# Shaping a nanobody against a DUF5619 protein

The target is a bacterial DUF5619 domain-containing protein. The binding site covers strand residues, neighbouring helices and loops, and the C-terminal tail.

Target sequence: MKEIEIHTESAPDDYHAAQQIADEIAEKELGEFMLLSWYDKDRDFEAPQHSSECHLDSAIPGYVDYGHNHGAILKIDIDYGRFVYFYRGLDDTQDNEHIFDI

Starting nanobody: QVQLQESGGGLVQAGGSLRLSCAASERTFSIKVMGWFRQGPGKEREFAAAITWRGGSTYYADSVKGRFTISRDNDKNTVYLQMNSLKPDDTAVYYCAASRRPLNVLSIKEDFYDYWGQGTQVTVSS

Folding the sequences together gives this model.
Amino acid sequence: MKEIEIHTESAPDDYHAAQQIADEIAEKELGEFMLLSWYDKDRDFEAPQHSSECHLDSAIPGYVDYGHNHGAILKIDIDYGRFVYFYRGLDDTQDNEHIFDI
Amino acid sequence: QVQLQESGGGLVQAGGSLRLSCAASERTFSIKVMGWFRQGPGKEREFAAAITWRGGSTYYADSVKGRFTISRDNDKNTVYLQMNSLKPDDTAVYYCAASRRPLNVLSIKEDFYDYWGQGTQVTVSS
Repeated sequence: MKEIEIHTESAPDDYHAAQQIADEIAEKELGEFMLLSWYDKDRDFEAPQHSSECHLDSAIPGYVDYGHNHGAILKIDIDYGRFVYFYRGLDDTQDNEHIFDI
Repeated sequence: QVQLQESGGGLVQAGGSLRLSCAASERTFSIKVMGWFRQGPGKEREFAAAITWRGGSTYYADSVKGRFTISRDNDKNTVYLQMNSLKPDDTAVYYCAASRRPLNVLSIKEDFYDYWGQGTQVTVSS
């Protein structure tokens, strides 16, 4: 999996603004892409959110685990973990995987 | 601002077919994903299908997979939903939706979509 760190000169206002930066990079790296999971430190919010059955003994955050298990090939980290995004490519493939099975 | 107009709804017998169309009124260059949702009697609106505008990748709810086909015609700014092997449970108002955001795992949720059509009624008689 490729990992890219971005250190912005002017901090994005929120995760939506940061995602525009990350999406441009993902397009250059992957062509057509899907955003699998992300983390927003400002809100302590991850997507997708797991059900209430999440186990606390896991050392790996849910959004990281989800990205890895659903075929992430690109991680973009904006401003030292403030906004983290996991992507997969969609170009030239029609996988039979159930991408929306959460 | 994008306006979406559905057409093709109607009454059909079980086992029959219908083709829905959704025409976009304005520039589609900002639209990344288009989809179909449906709302049956007394039910919440649910995801049925989505297509990426640029690459044409398609995604389906399990309840319609293998029976419904989403497609697009970029020249006409139009998305289609071909519905085959229709069942009475497919009776619903079908809504076209569009999003400016790239596909993500939340694209099955209504909040992902920025623009909505008025809906078209599909009724499948037994």

Nothing here is measured: all structures and outcomes are computed predictions. Numbering is sequential along each chain, with no antibody scheme. Target residues are labelled as such, and all others belong to the binder.

At the start, T52, S57 and the G55 backbone in CDR2 hydrogen-bond to target E32. In CDR3, L103 and V105 pair backbone to backbone with target L35. Each step modifies the working design, the best one so far.

## Step 1: T52L/N104P/L106F

Does T52L/N104P/L106F hurt binding?

Prediction: Yes, severely, and no reliable pose emerges. Leucine cannot keep T52's hydrogen bond to target E32. N104 and L106 both rest against target W38, where proline may distort the backbone and phenylalanine may crowd. The starting design stays.

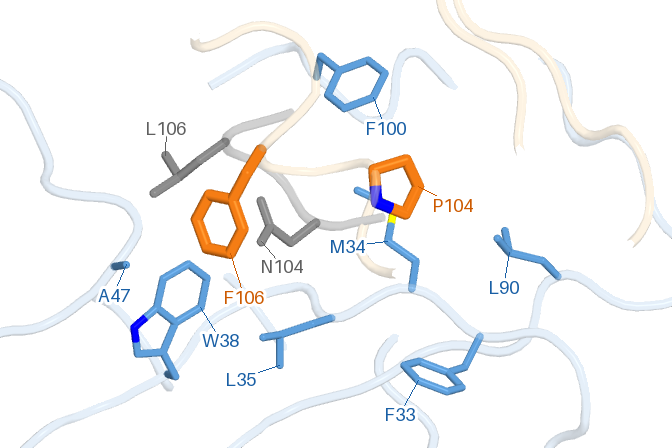
N104P/L106F overlaid on the earlier pose, with old side chains gray, new ones orange, and target residues, including L35 and W38, blue. Each close-up shows one of several predicted models, with close polar atoms joined by dashes; the text counts only contacts that most of the models share.

## Step 2: Y59F/S107F/F112E

What would you anticipate from Y59F/S107F/F112E?

Prediction: A large improvement, with a shifted pose. Without its hydroxyl, CDR2 residue 59 moves from target I99 and F100 to target M34, N96 and I99. Residue 107 trades target F100 for I99, while framework F47 picks up target F100 and N104 leaves target W38. Better coverage of this largely nonpolar patch may explain the gain. Residue 112 has no lasting contact before or after. All three substitutions carry forward.

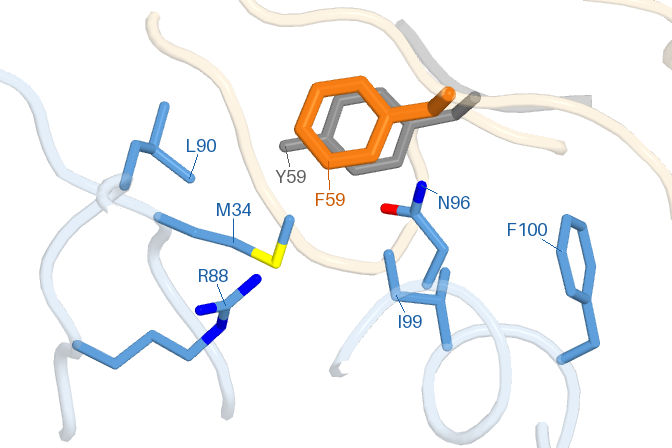
Y59F beside target M34, N96, I99 and F100.

## Step 3: R54F/L103F/F107L

Where does R54F/L103F/F107L belong: stronger binder, weaker binder or no change?

Prediction: Much weaker binder, with no dependable placement. R54F removes the charge that pairs with target E27, and F107L shrinks the side chain against target I99. A ring may also fit poorly where L103 meets target M34 and L90. None is kept.

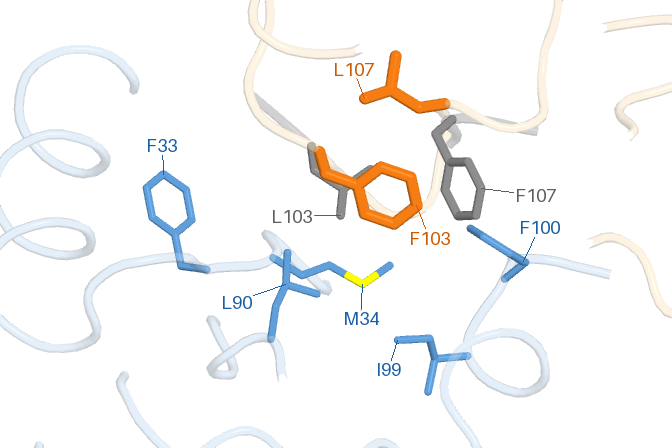
L103F/F107L near target M34, L90 and I99.

## Step 4: G55L/V105I/F107L/I108F

Does G55L/V105I/F107L/I108F weaken binding?

Prediction: Yes, greatly, and the pose becomes uncertain. V105 nestles among target L36, P48, Y66 and I102, and I108 lies against target F100 and I102, so extra bulk may not fit. Replacing glycine could also strain the turn that bonds to target E32. The working design stands.

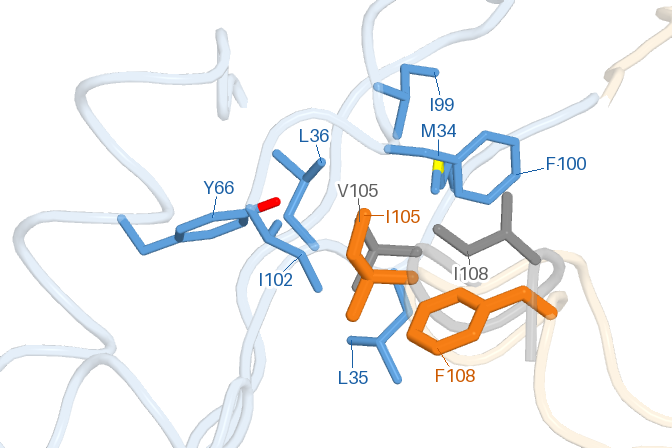
V105I/I108F among target L36, Y66, F100 and I102.

## Step 5: F59Y/N104S/F107I/E112F

If you tried F59Y/N104S/F107I/E112F, what would you expect?

Prediction: A steep decline. I107 loses the contact F107 has with target I99, and residue 59 swaps target I99 for F100. T52 and S57 also lose their hydrogen bonds to target E32. These losses probably matter most, since S104 still meets target L35 and residue 112 remains without a steady partner. The set is dropped.

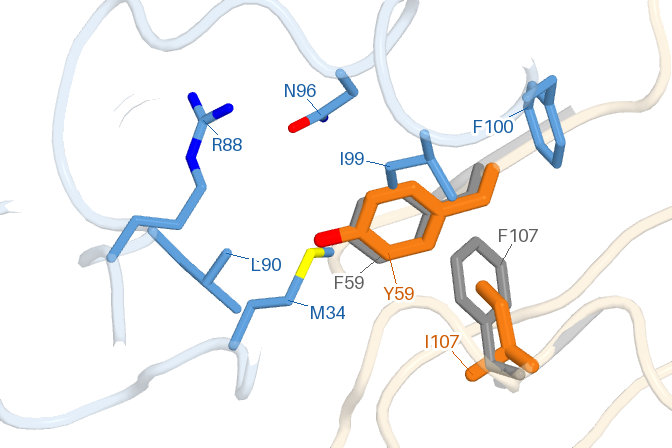
F59Y/F107I with target M34, N96, I99 and F100.

## Step 6: T52V/S57A/F59S

Is T52V/S57A/F59S a stronger binder, a weaker one or no different?

Prediction: Far weaker, with no convincing pose. Valine preserves threonine's shape, but T52V and S57A remove the hydroxyls that bond to target E32. F59S also strips away the ring lying against target M34, N96 and I99. Either loss could be responsible, and nothing carries forward.

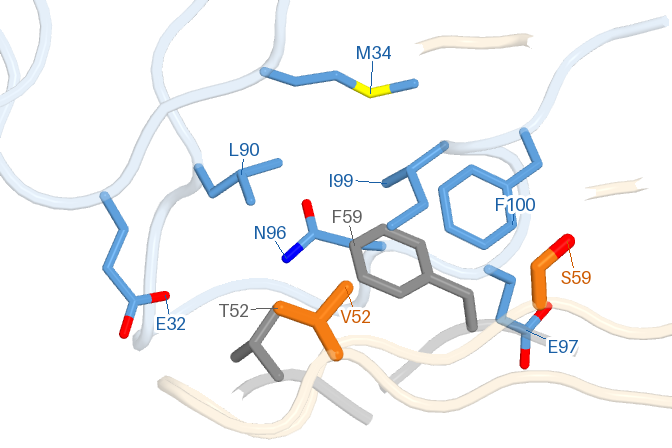
T52V/F59S near target E32, M34 and I99.

## Step 7: G56L/S57R/F107L

Does binding suffer with G56L/S57R/F107L?

Prediction: Yes, badly, and the binder cannot be placed reliably. Arginine might seem suited to target E32, but it may be too long to replace serine's close hydrogen bond. G56 only grazes that glutamate, though its flexibility may serve the turn. F107L again alters the contact with target I99. All are discarded.

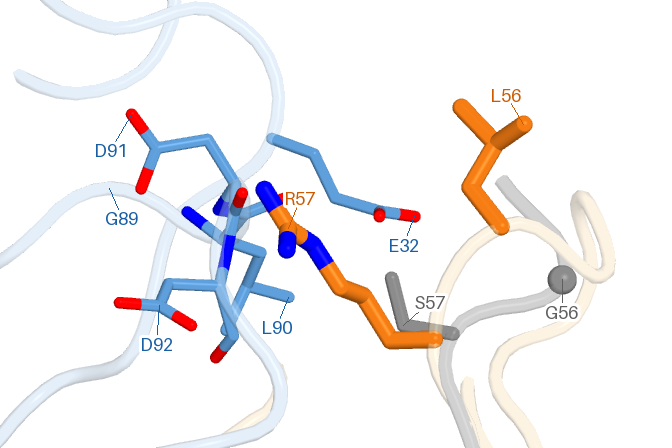
G56L/S57R overlaid on the earlier pose near target E32, L90 and D91.

## Step 8: F59L/L103D/N104R/K109A

What outcome would you expect from F59L/L103D/N104R/K109A?

Prediction: A large decline, leaving the pose unresolved. L103D would put a charge against nonpolar target M34 and L90, a likely penalty. However, the side chains against target I99 (F59) and target L35 (N104) change too, as does K109, which brushes target I102. The working design stays.

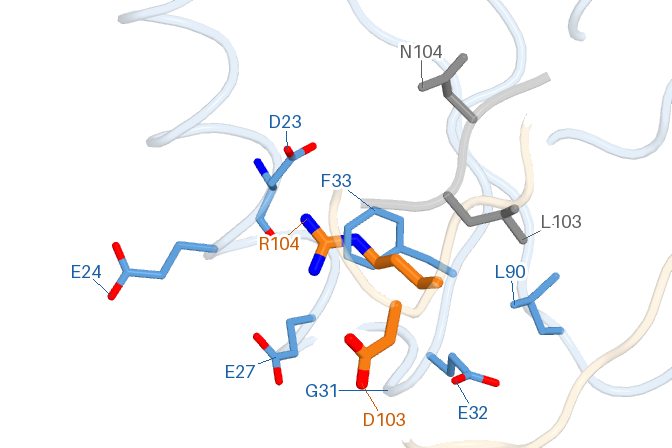
L103D/N104R overlaid on the earlier pose, with target E27, F33 and L90.

## Step 9: T52F/R54L/I108P

How would you sort T52F/R54L/I108P: stronger, weaker or unchanged?

Prediction: Much weaker. F52 touches target E32, M34 and L90 but lacks threonine's hydrogen bond. L54 contacts target E32 in place of the salt bridge to target E27, and residue 108 moves from target F100 and I102 to target I99. The pose shifts so that P102 and N104, instead of L103, pair with the target L35 backbone. The new contacts apparently fail to repay the losses, and the set is dropped.

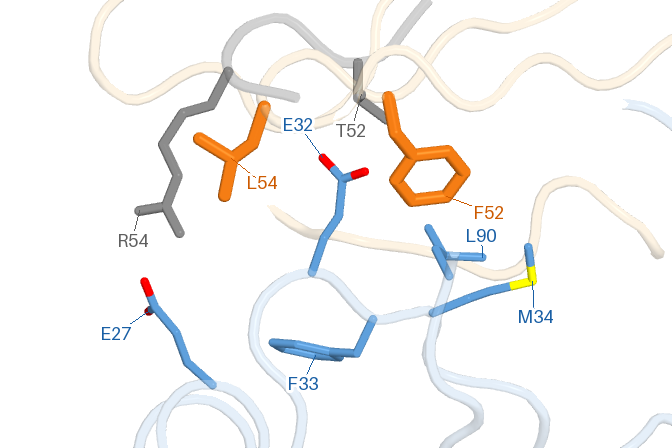
T52F/R54L beside target E27, E32 and M34.

## Step 10: G55A/F59V/F107P

Does G55A/F59V/F107P hurt binding?

Prediction: Yes, sharply, with no trustworthy pose. The aromatic rings against target I99 disappear, and proline restricts CDR3. Even alanine may disturb the turn where G55 bonds to target E32. None is retained.

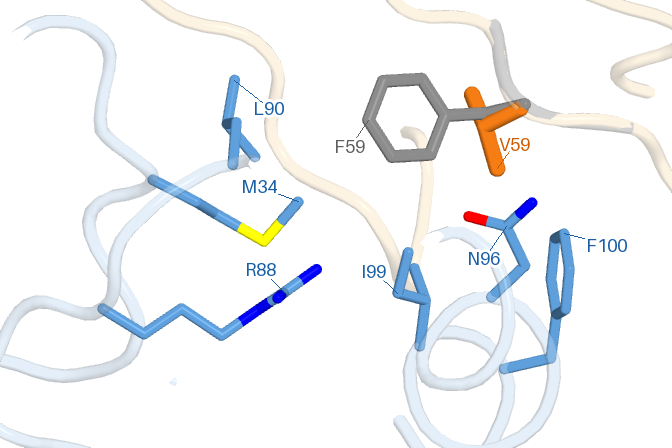
F59V overlaid on the earlier pose near target M34, N96 and I99.

## Step 11: F59N/L103D/I108M

What would F59N/L103D/I108M do to binding?

Prediction: A large decline, with no clear binding mode. F59 and L103 both cover target M34, and polar replacements probably suit it poorly. I108M also reshapes the side chain against target F100 and I102. The working design is unchanged.

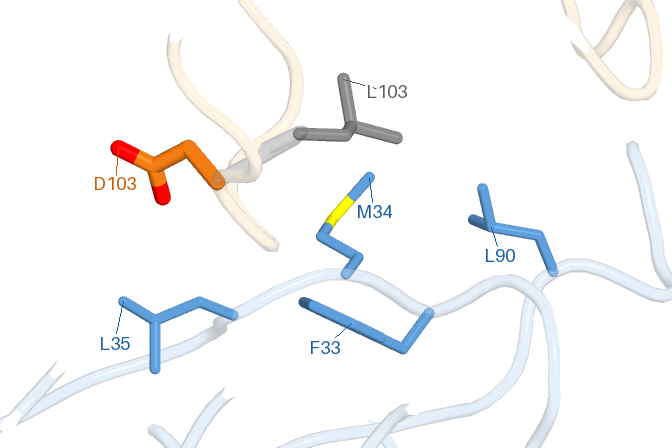
L103D overlaid on the earlier pose beside target M34, L35 and L90.

## Step 12: F59Y/N104S/F107S

Which bin fits F59Y/N104S/F107S: stronger, weaker or no change?

Prediction: Far weaker. Y59 gains a hydrogen bond to target N96 but leaves target M34. S104 keeps target L35, while residue 107 moves from target I99 to F100. Packing of F47 on target F100 and of T52 on target E32 is lost. The added bond seems not to offset the lost packing, and the set is discarded.

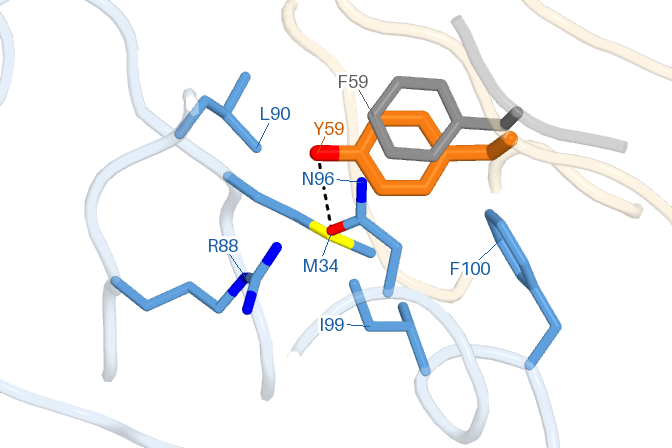
F59Y among target L90, N96, I99 and F100.

## Step 13: R100K/N104T/I108R/K109Q

Does R100K/N104T/I108R/K109Q impair binding?

Prediction: No, it helps. R108 exchanges nonpolar packing for a salt bridge with target D101 and a hydrogen bond to the target F100 backbone, plausibly a good match for the acidic tail. T104 keeps target L35 and adds target W38. Neither K100 nor Q109 makes a lasting contact.

Elsewhere, K65 pairs with target E97, V105 reaches target F100 and L106 meets target P48, while F47, T52 and F107 lose packing. No single substitution can be credited, and all four carry forward.

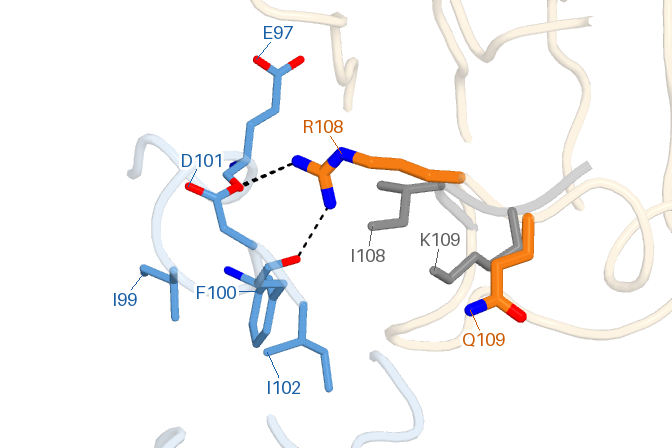
I108R/K109Q near target F100, D101 and I102.

## Step 14: G55E/F59Y/P102L/L103S

What would you anticipate from G55E/F59Y/P102L/L103S?

Prediction: A steep decline, in a different pose. E55 loses the backbone bond to target E32, perhaps through charge repulsion, and Y59 leaves target M34. S103 only skims target M34 and L35, with L102 taking over the packing and backbone pairing there. The step 13 design stays.

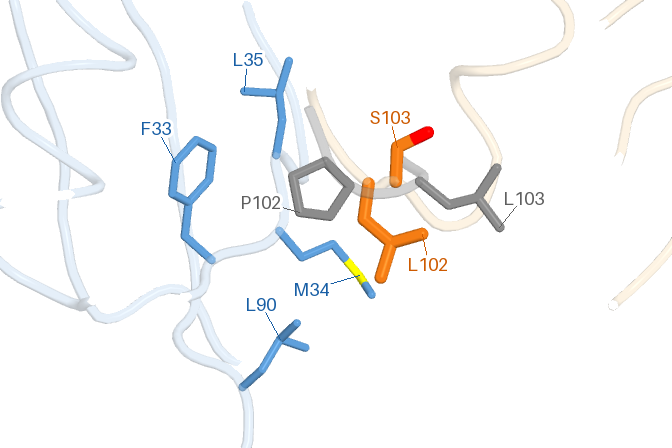
P102L/L103S near target M34 and L35, with the old binder overlaid on the new pose.

## Step 15: R54S/F59L/P102F

Does R54S/F59L/P102F sort as stronger, weaker or unchanged?

Prediction: Stronger binder. F102 keeps proline's contacts with target D23 and F33 and extends to target E27, whose salt bridge to residue 54 is gone. L59 moves from target M34 to target N96 and E97. F107 also meets target E97, while R108 loses its bond to the target F100 backbone. The broader ring at 102 may help offset the losses, though its effect is not isolated. All three join the working design.

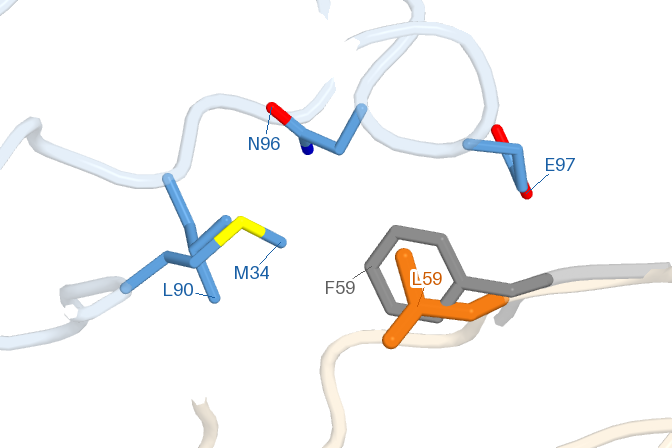
F59L with target M34, L90, N96 and E97.

## Step 16: L103M/V105L/Q109F

Does L103M/V105L/Q109F harm binding?

Prediction: Yes, greatly, and no credible pose remains. V105 is enclosed by target M34, L36, P48, Y66, I99 and F100, where leucine may be too large. Methionine may fit target M34 and L90 less well than L103, and Q109F adds bulk at a marginal contact with target F100. None is kept.

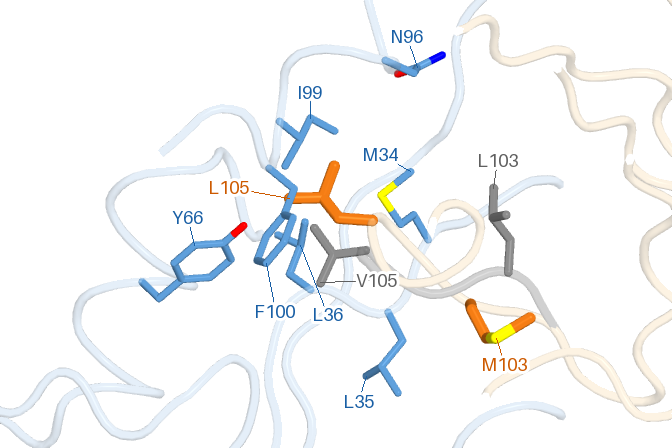
L103M/V105L overlaid on the earlier pose among target M34, L36 and Y66.

## Step 17: L59Y/T104S/R108P

If you tried L59Y/T104S/R108P, what would follow?

Prediction: A large decline, with the pose in doubt. Proline cannot reproduce R108's salt bridge to target D101 or its hydrogen bond to the target E97 backbone. T104S removes a methyl group near target L35 and W38, and L59Y adds bulk beside target N96 and E97. The set is dropped.

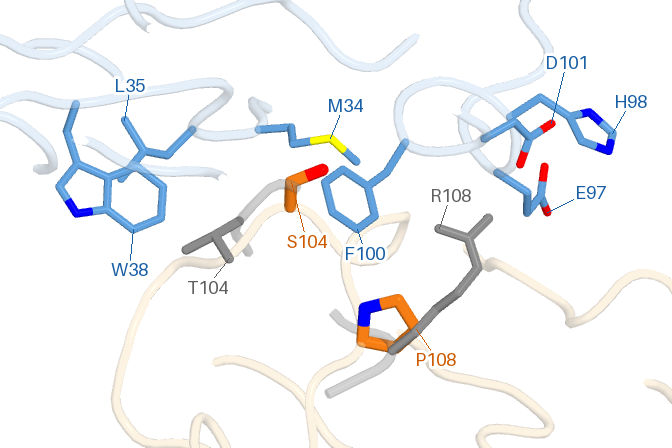
T104S/R108P overlaid on the earlier pose near target W38, E97 and D101.

## The resulting design

The best design comes from step 15 and carries R54S/Y59L/R100K/P102F/N104T/S107F/I108R/K109Q/F112E. It is predicted to bind far better than the start, with a confidently modelled interface.

Final sequence: QVQLQESGGGLVQAGGSLRLSCAASERTFSIKVMGWFRQGPGKEREFAAAITWSGGSTLYADSVKGRFTISRDNDKNTVYLQMNSLKPDDTAVYYCAASKRFLTVLFRQEDEYDYWGQGTQVTVSS

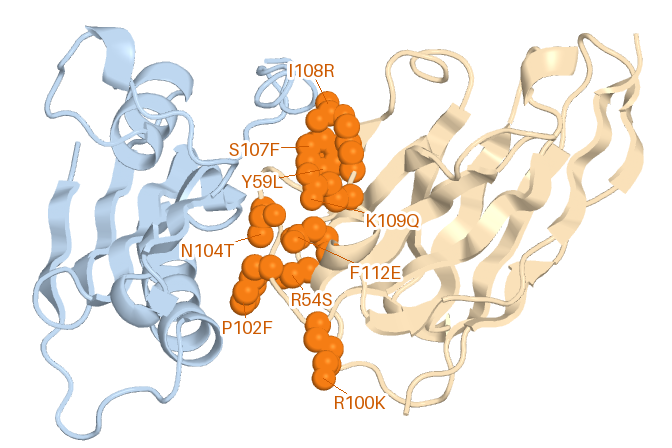
The final complex, with the target pale blue, the binder pale orange and side chains that differ from the start as orange spheres.

## What this target wants

Because substitutions come in groups, preferences at single positions are inferences.

In CDR3, the predictions favor keeping L103 and V105, whose backbones pair with target L35 while their side chains fill nonpolar surroundings. Around them, they favor phenylalanine at 102 and 107, T104 and L106 against target W38, and arginine at 108 facing target D101.

In CDR2, they favor small hydroxyl side chains at 52 and 57 and glycine at 55, all bonding to target E32. Position 59 does best with phenylalanine or leucine, while the salt bridge from 54 appears dispensable. Framework K65 supplies a positive charge for target D95 and E97.

The predictions argue against removing the partners of target E32, replacing L103 or enlarging V105. Every set that puts tyrosine or a small polar residue at 59, or a new proline in CDR3, also fares much worse.